# Editing a minibinder against Lectin-C

The target is Lectin-C from *Phytolacca americana*.

Target sequence: APVCGVRASGRVCPDGYCCSQWGYCGTTEEYCGKGCQSQCDYNRCGKEFGGKECHDELCCSQYGWCGNSDGHCGEGCQSQCSYWRCGKDFGGRLCTEDMCCSQYGWCGLTDDHCEDGCQSQCDLPT

Starting binder sequence: VSASFAARRAAEGGDELAVEEAARFVLREMRRRGWPPPSADGKLSPEAIFLLQKLMREDARENGLSRRELRQDFRAAERRIEELAR

The predicted pose of the binder on its target:
Amino acid sequence: APVCGVRASGRVCPDGYCCSQWGYCGTTEEYCGKGCQSQCDYNRCGKEFGGKECHDELCCSQYGWCGNSDGHCGEGCQSQCSYWRCGKDFGGRLCTEDMCCSQYGWCGLTDDHCEDGCQSQCDLPT
Amino acid sequence: VSASFAARRAAEGGDELAVEEAARFVLREMRRRGWPPPSADGKLSPEAIFLLQKLMREDARENGLSRRELRQDFRAAERRIEELAR
């Protein structure tokens, strides 16, 4: 049964998720695009969206999209451009919440962040 | 407390329950959103990794977990998603 939208008494999705035309919650185009019933700007941000900042401290690209890639966080980034960045190329910045800094200057908790090439807050003591 | 919580993180369940709930939530989101399943070597898609990191960091903050505990729980949940997806 639908969990959001007109068939669910107008309920909105938790965590700001988009309510699809069918009354289900998600964050991809199926949910946030055509027919979306509520919270349809989940992945949008920046000046064209009232200065809205992205969920999860994601970068706001120059085109008003939320994301965690060089295209979002690099040149033209509108907001939250360094939260997920770290290491020597970013002034030696340490990741928040004990995340590891990968060899490429990204914060995360995977083996690629915390093992070989890790710059800080790694699995092995330095 | 005998509350029937369906929270992303169980209030009283400890590390194993939080790991299981996070893994099942991410797997459900993977299927709902059409994200790629875990690869043959168990790697999750970037979207799934990001969501799992969010859940495990929230759990660690709420329970005062050390970095070592957070990292261990993340790896456990990552592996659990692979197991459940097979």
């Amino acid at each position: 049964a639908p969990v959001c939208g007109v068939r669910a008494s107008g309920r909105v999705c938790p965590d700001g998720y988009c309510c699809s035309q069918w009354g289900y919650c998600g964050t991809t185009e199926e949910y946030c695009g055509k027919g979306c019933q509520s919270q349809c700007d989940y992945n949008r941000c920046g000046k064209e969206f009232g200065g809205k900042e992205c969920h999860d401290e994601l970068c706001c690209s120059q085109y008003g999209w939320c994301g965690n890639s060089d295209g979002h966080c690099g040149e033209g980034c509108q907001s939250q451009c360094s939260y997920w960045r770290c290491g020597k190329d970013f002034g030696g910045r340490l990741c928040t919440e004990d995340m590891c800094c990968s060899q490429y200057g990204w914060c995360g908790l995977t083996d690629d962040h915390c093992e070989d090439g890790c710059q800080s807050q790694c699995d092995l003591p330095t | 407390v005998s509350a029937s919580f369906a929270a992303r993180r169980a209030a009283e369940g400890g590390d194993e329950l939080a790991v299981e709930e996070a893994a099942r939530f991410v797997l459900r989101e993977m299927r709902r959103r059409g994200w790629p399943p875990p690869s043959a070597d168990g790697k999750l898609s970037p979207e799934a990794i990001f969501l799992l990191q969010k859940l495990m960091r929230e759990d660690a903050r709420e329970n005062g977990l050390s970095r070592r505990e957070l990292r261990q729980d993340f790896r456990a949940a990552e592996r659990r998603i692979e197991e459940l997806a097979r």

All structures and binding outcomes here are computed rather than measured, so they may be mistaken.

## Trial 1: R33L+R68F

R33L+R68F leaves predicted binding about unchanged, and the starting design remains the incumbent. In helix 2, binder Arg33 hydrogen-bonds to target Tyr17 and Thr27. Leucine instead rests against target Pro14, Tyr17 and Cys25, making a main-chain hydrogen bond with Cys25 as the pose shifts. The new packing may offset the lost polar contacts. In helix 4, binder Phe68 only grazes target Leu124 and Thr126.

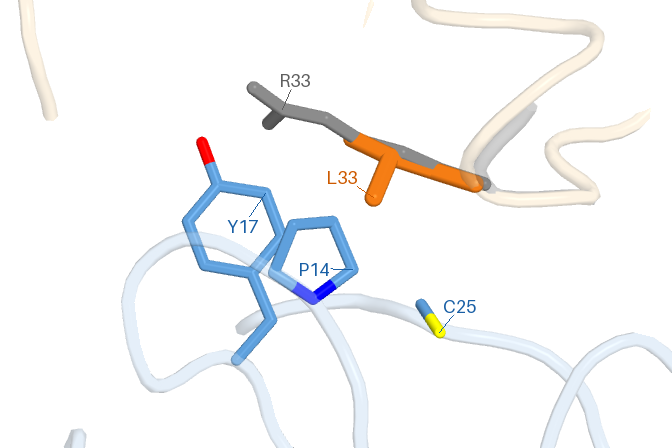
R33L near target Pro14, Tyr17 and Cys25, with the old binder overlaid on the new pose, the old side chain gray, the new one orange and target residues blue. These views use one predicted model apiece and draw its polar contacts as dashes; the text follows the consensus of the predictions, so the two can differ.

## Trial 2: K43R+L70M

K43R+L70M performs much like the incumbent in silico and is not kept. The binder's loop residue Lys43 forms a salt bridge with target Asp112, which arginine does not maintain despite its matching charge. In helix 4, Met70 preserves leucine's contact with target Leu109 and also reaches Asp98.

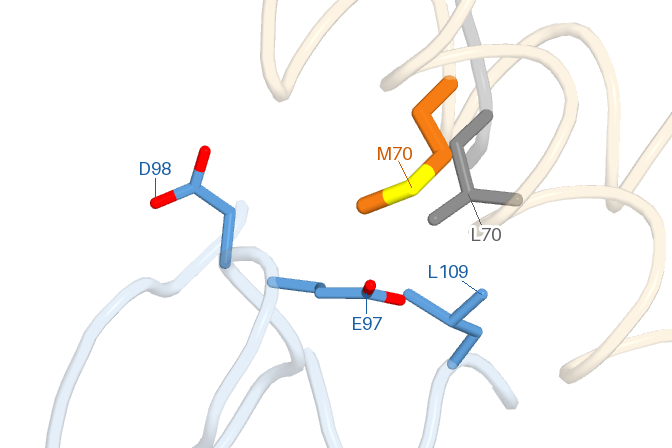
L70M beside target Glu97, Asp98 and Leu109.

## Trial 3: E29W

E29W is expected to hurt binding badly and is dropped. Binder Glu29, in helix 2, has no persistent target partner in the incumbent, so no lost contact explains the result. A bulky indole may fit poorly here, but the edited binder cannot be placed reliably enough to tell.

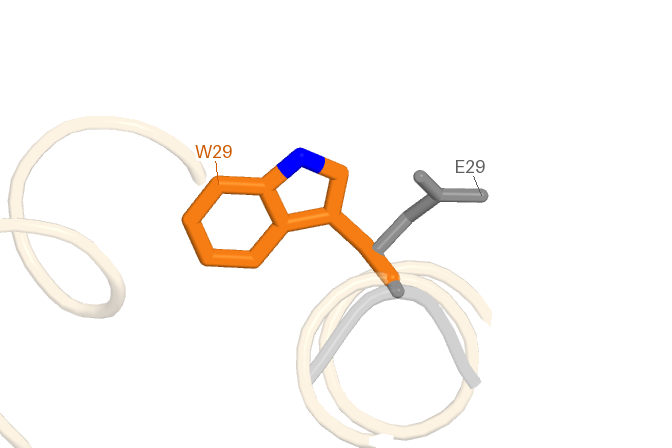
E29W, with the old binder overlaid on the new pose and no target residue near enough to draw.

## Trial 4: F50M

With F50M, predicted binding is essentially the same, and the incumbent stays. Binder Phe50, in helix 3, lies against target Asp56, Leu58 and Trp84. Methionine keeps Trp84 and exchanges the others for Asn68, suggesting that this patch accepts a flexible hydrophobic chain as well as a ring.

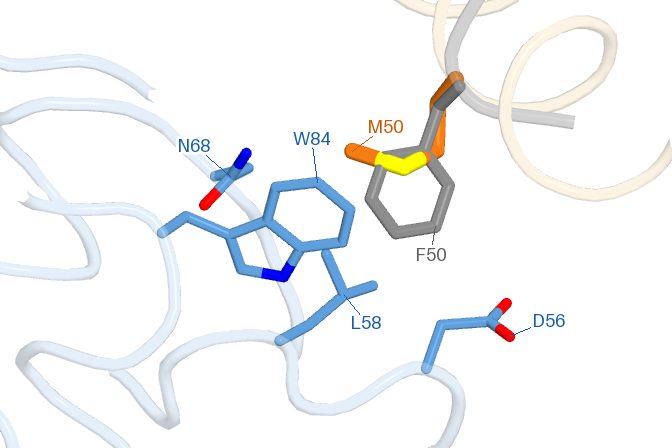
F50M among target Asp56, Leu58, Asn68 and Trp84.

## Trial 5: F50M+R68F

F50M+R68F outperforms the incumbent in silico, and both edits are carried forward. Binder Met50 retains target Asp56 and Trp84 while giving up Leu58, and position 68 makes no lasting contact before or after. Elsewhere, binder Arg57 gains packing with target Leu109, and binder Arg67 hydrogen-bonds to the backbone of target Cys122. Since F50M alone is neutral, the gain seems to involve Phe68, though its contacts do not show how.

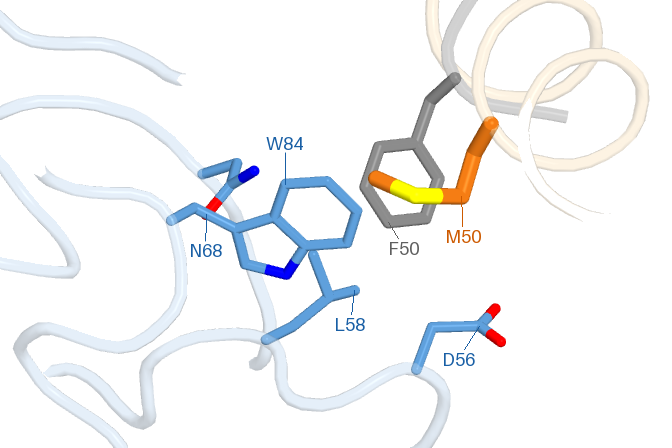
F50M with target Asp56, Leu58, Asn68 and Trp84.

## Trial 6: S45P

S45P makes no appreciable difference to predicted binding and is set aside. Proline restricts the backbone of this binder loop, but neither it nor serine engages the target. Contacts appear elsewhere, including a salt bridge from binder Arg75 to target Asp123, without a net benefit.

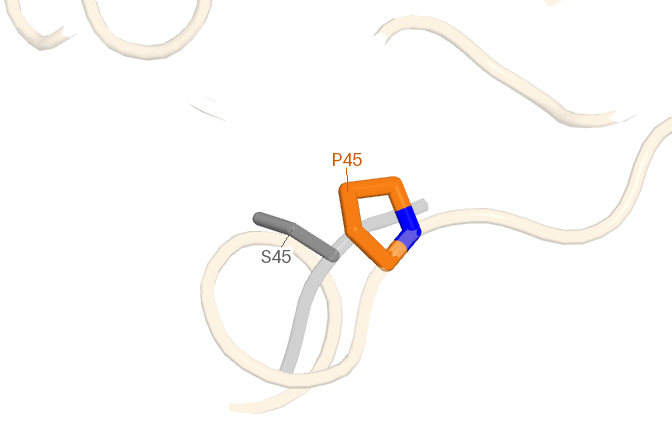
S45P, with no target residue close enough to show.

## Trial 7: R33S+L70N

Predicted binding falls sharply with R33S+L70N, and the pair is discarded. In the incumbent, binder Arg33 packs against and hydrogen-bonds to target Tyr17, while binder Leu70 covers target Leu109. Serine probably lacks the reach, and asparagine is a polar partner for a hydrophobic surface. The new pose is uncertain, and either edit could be responsible.

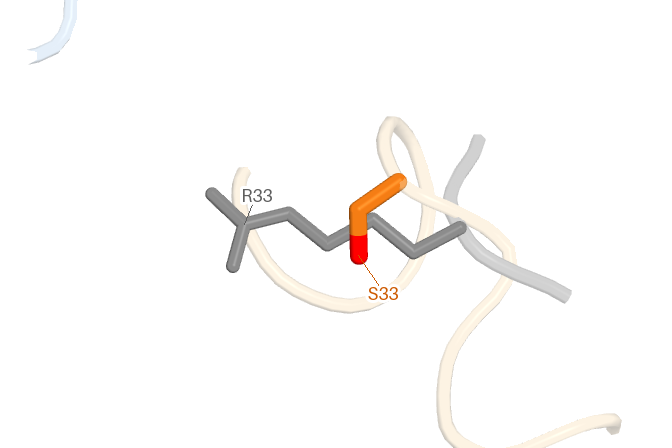
R33S, with the old binder superimposed on the new pose and no target residue within drawing range.

## Trial 8: R32A+M50F

R32A+M50F roughly ties the incumbent in silico, so neither edit is adopted. Binder Arg32, in helix 2, only brushes target Cys25 and Tyr31, leaving alanine little to lose. The restored Phe50 adds target Leu58 and Asn68 to Asp56 and Trp84, while binder Arg67 loses its hydrogen bonds to the target backbone. These changes may cancel.

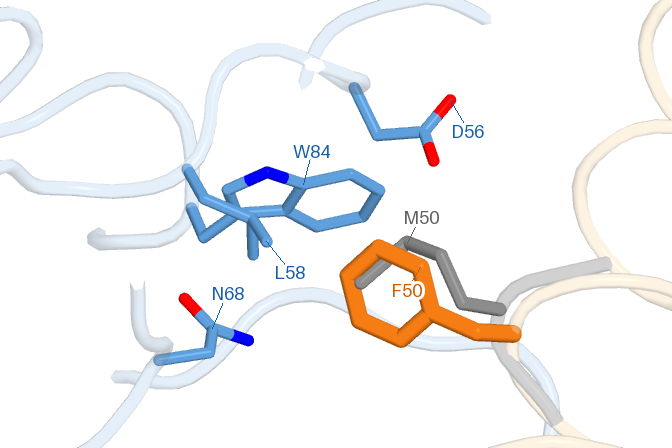
M50F facing target Asp56, Leu58, Asn68 and Trp84.

## Trial 9: R67K

R67K underperforms by a wide margin in silico and is rejected. In helix 4, binder Arg67 lies against target Asp98 and Gln121 and hydrogen-bonds to the backbones of Gln121 and Cys122. Lysine bonds to the backbones of Asp98 and Gln121, giving up Cys122 and the packing against Gln121. Farther away, binder Arg33 loses target Tyr17, and binder Met50 loses target Trp84. Charge alone is apparently insufficient, and the broad guanidinium group may help seat the whole binder.

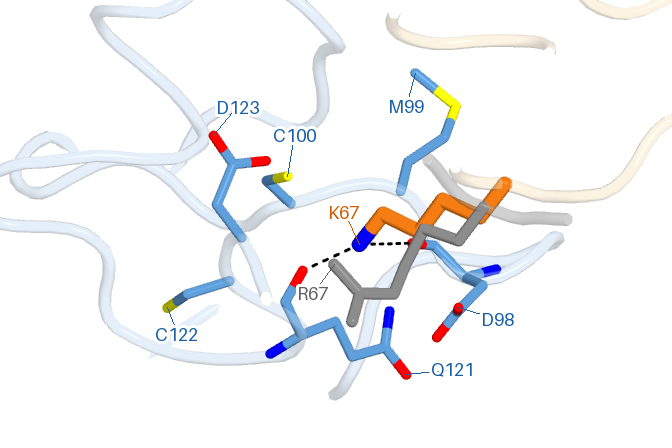
R67K near target Asp98, Gln121, Cys122 and Asp123.

## Trial 10: Q53Y+R67H

Q53Y+R67H greatly reduces predicted binding, and the incumbent stands. Binder Gln53, in helix 3, fits against target Gly108 and Leu109 and hydrogen-bonds to the Leu109 backbone. Tyrosine may be too large there, while histidine may be too short to replace binder Arg67 at target Gln121 and Cys122. No dependable pose emerges, and the two effects cannot be separated.

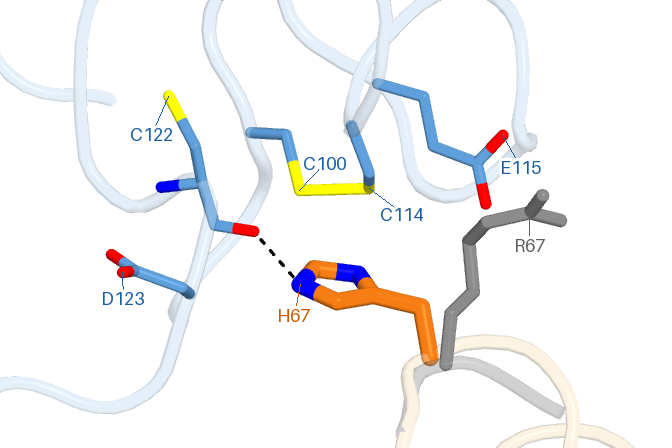
R67H near target Cys114, Glu115, Cys122 and Asp123, with the old binder overlaid on the new pose.

## Trial 11: W35H

W35H improves predicted binding and joins the incumbent. In the binder loop after helix 2, histidine keeps tryptophan's hydrogen bond to target Thr27 and adds packing against Thr28. Nearby, binder Glu29 gains a hydrogen bond to target Tyr17, and binder Arg33 gains packing and a main-chain hydrogen bond with target Thr27. The smaller ring plausibly lets this end of the helix settle more closely.

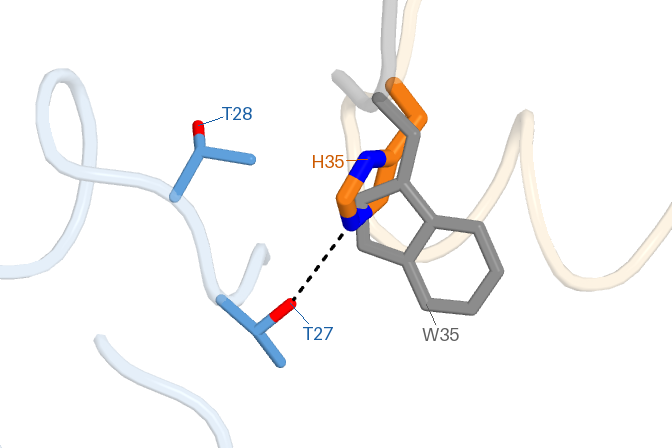
W35H next to target Thr27 and Thr28.

## Trial 12: R32A+A85R

R32A+A85R is expected neither to help nor to hurt, and is not retained. Binder Arg32 now forms a salt bridge with target Asp15 and leans on Tyr17, whereas alanine only skims the surface. The binder's Val1 and Ser2 pick up contacts on that same patch, perhaps compensating. Binder position 85, in helix 4, has no stable partner in either form.

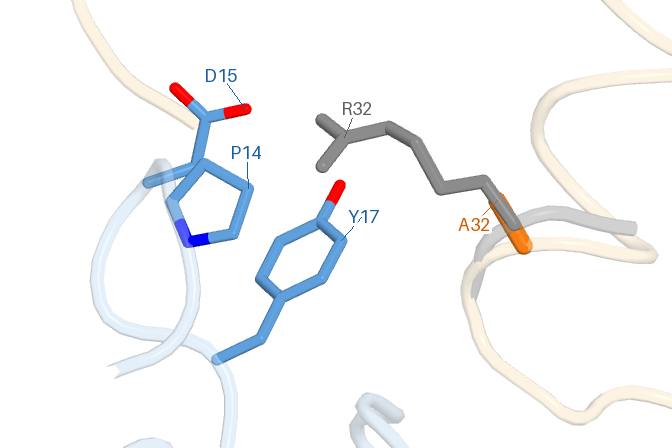
R32A opposite target Pro14, Asp15 and Tyr17.

## Trial 13: H35W+M50F

The double reversion H35W+M50F strongly underperforms in silico, so His35 and Met50 stay. Binder Trp35 lacks histidine's hydrogen bond to target Thr27 and scarcely reaches Thr28. Binder Glu29 and Arg32 also let go of target Tyr17, and Arg32 loses target Asp15. Phe50 adds target Leu58 without rescuing the design. The losses fit the earlier benefit of histidine, although both edits may contribute.

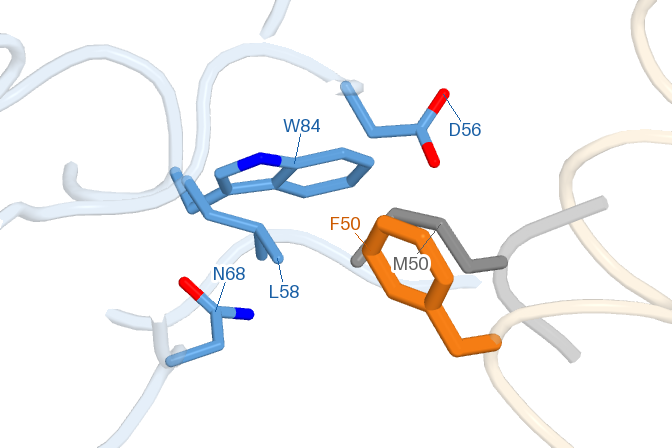
M50F against target Asp56, Leu58, Asn68 and Trp84.

## Trial 14: R32A+F74Y

R32A+F74Y brings a large drop in predicted binding and is discarded. In the incumbent, binder Arg32 engages target Asp15 and Tyr17, and binder Phe74, in helix 4, sits on target Leu109 and Thr110. Because R32A is tolerated in other pairings, suspicion falls on Tyr74, whose hydroxyl may be costly to bury. That remains an inference, since F74Y is not tested alone and the resulting pose is unreliable.

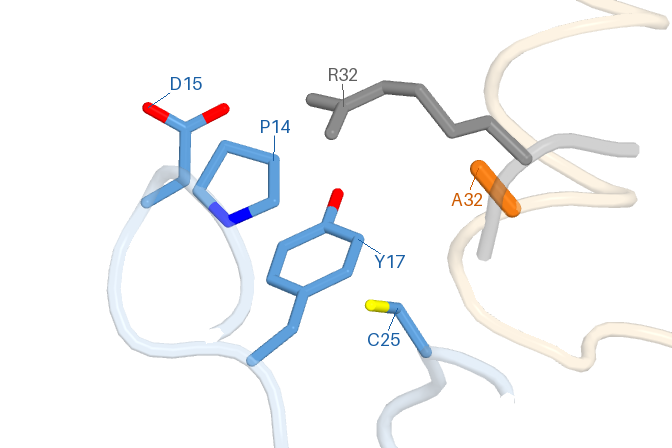
R32A with target Pro14, Asp15, Tyr17 and Cys25.

## Trial 15: R32K+H35Y

Predicted binding is reduced by R32K+H35Y, and the incumbent holds. Binder Lys32 loses arginine's contacts with target Asp15 and Tyr17, offering only a hydrogen bond from its backbone to target Tyr31. Binder Tyr35 still bonds to target Thr27 and packs against Thr27 and Thr28, but the Glu29 and Arg33 contacts that arrived with His35 disappear. The larger ring may displace its neighbours, though lysine could share the blame.

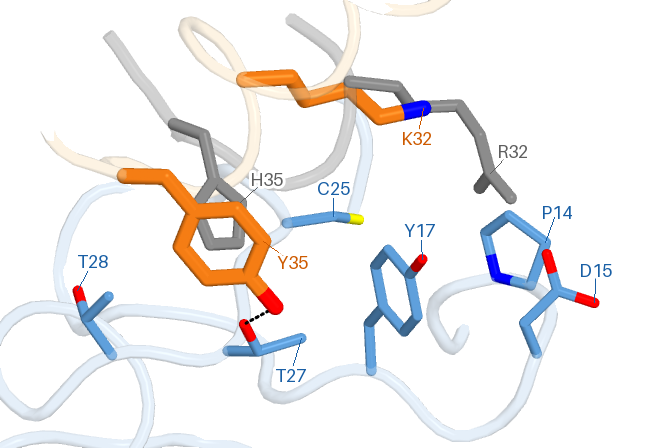
R32K+H35Y near target Asp15, Tyr17, Thr27 and Thr28.

## Trial 16: S45P+D59H

S45P+D59H slightly outperforms the incumbent in silico, and both edits are kept. Neither binder position 45, in the loop, nor 59, in helix 3, contacts the target consistently before or after, and binder His35 loses its hydrogen bond to target Thr27. The contacts do not explain this small gain.

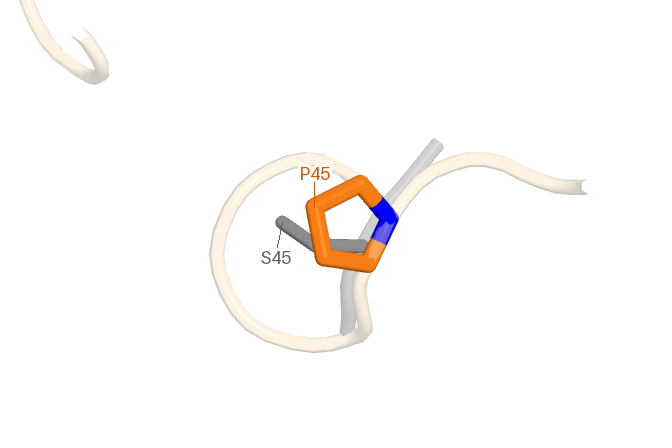
S45P, with no target residue near enough to appear.

## The final design

The best design carries W35H+S45P+F50M+D59H+R68F. It far outperforms the start in silico, and its interface is modelled with confidence.

Final sequence: VSASFAARRAAEGGDELAVEEAARFVLREMRRRGHPPPSADGKLPPEAIMLLQKLMREHARENGLSRFELRQDFRAAERRIEELAR

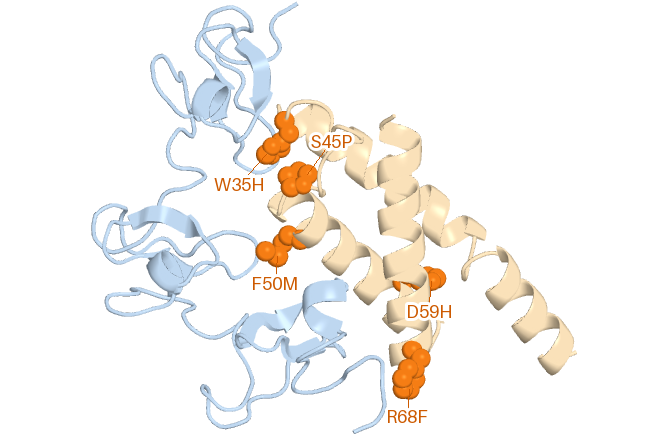
The final complex, with the target pale blue, the binder pale orange and side chains that differ from the start as orange spheres.

## What this target wants

The predictions favor a hydrophobic centre bordered by arginines. Binder Ile49, Leu70 and Phe74 cover target Leu109 and Thr110, while binder Gln53 and Arg71 hydrogen-bond to the Leu109 backbone. Around them, binder Arg57 and Arg61 pair with target Glu97, Arg71 with target Asp111, Glu115 and Asp123, and Arg75 with target Asp111, although no edit tests these salt bridges. Binder position 67 appears to need arginine, which reaches the backbone of target Gln121 and Cys122.

At the target patch formed by Asp15, Tyr17, Thr27 and Thr28, the models favor a compact histidine at binder position 35, supported by Glu29, Arg32 and Arg33, with Arg32 sometimes dispensable. Target Trp84 accepts methionine or phenylalanine at binder position 50, and the best design uses methionine together with Phe68.

The predictions argue against lysine at binder position 67 and tryptophan at 29. With less certainty, because the edits come in pairs, they also disfavor serine at 33, larger rings at 35, tyrosine at 53, histidine at 67 and added polarity at 70 or 74.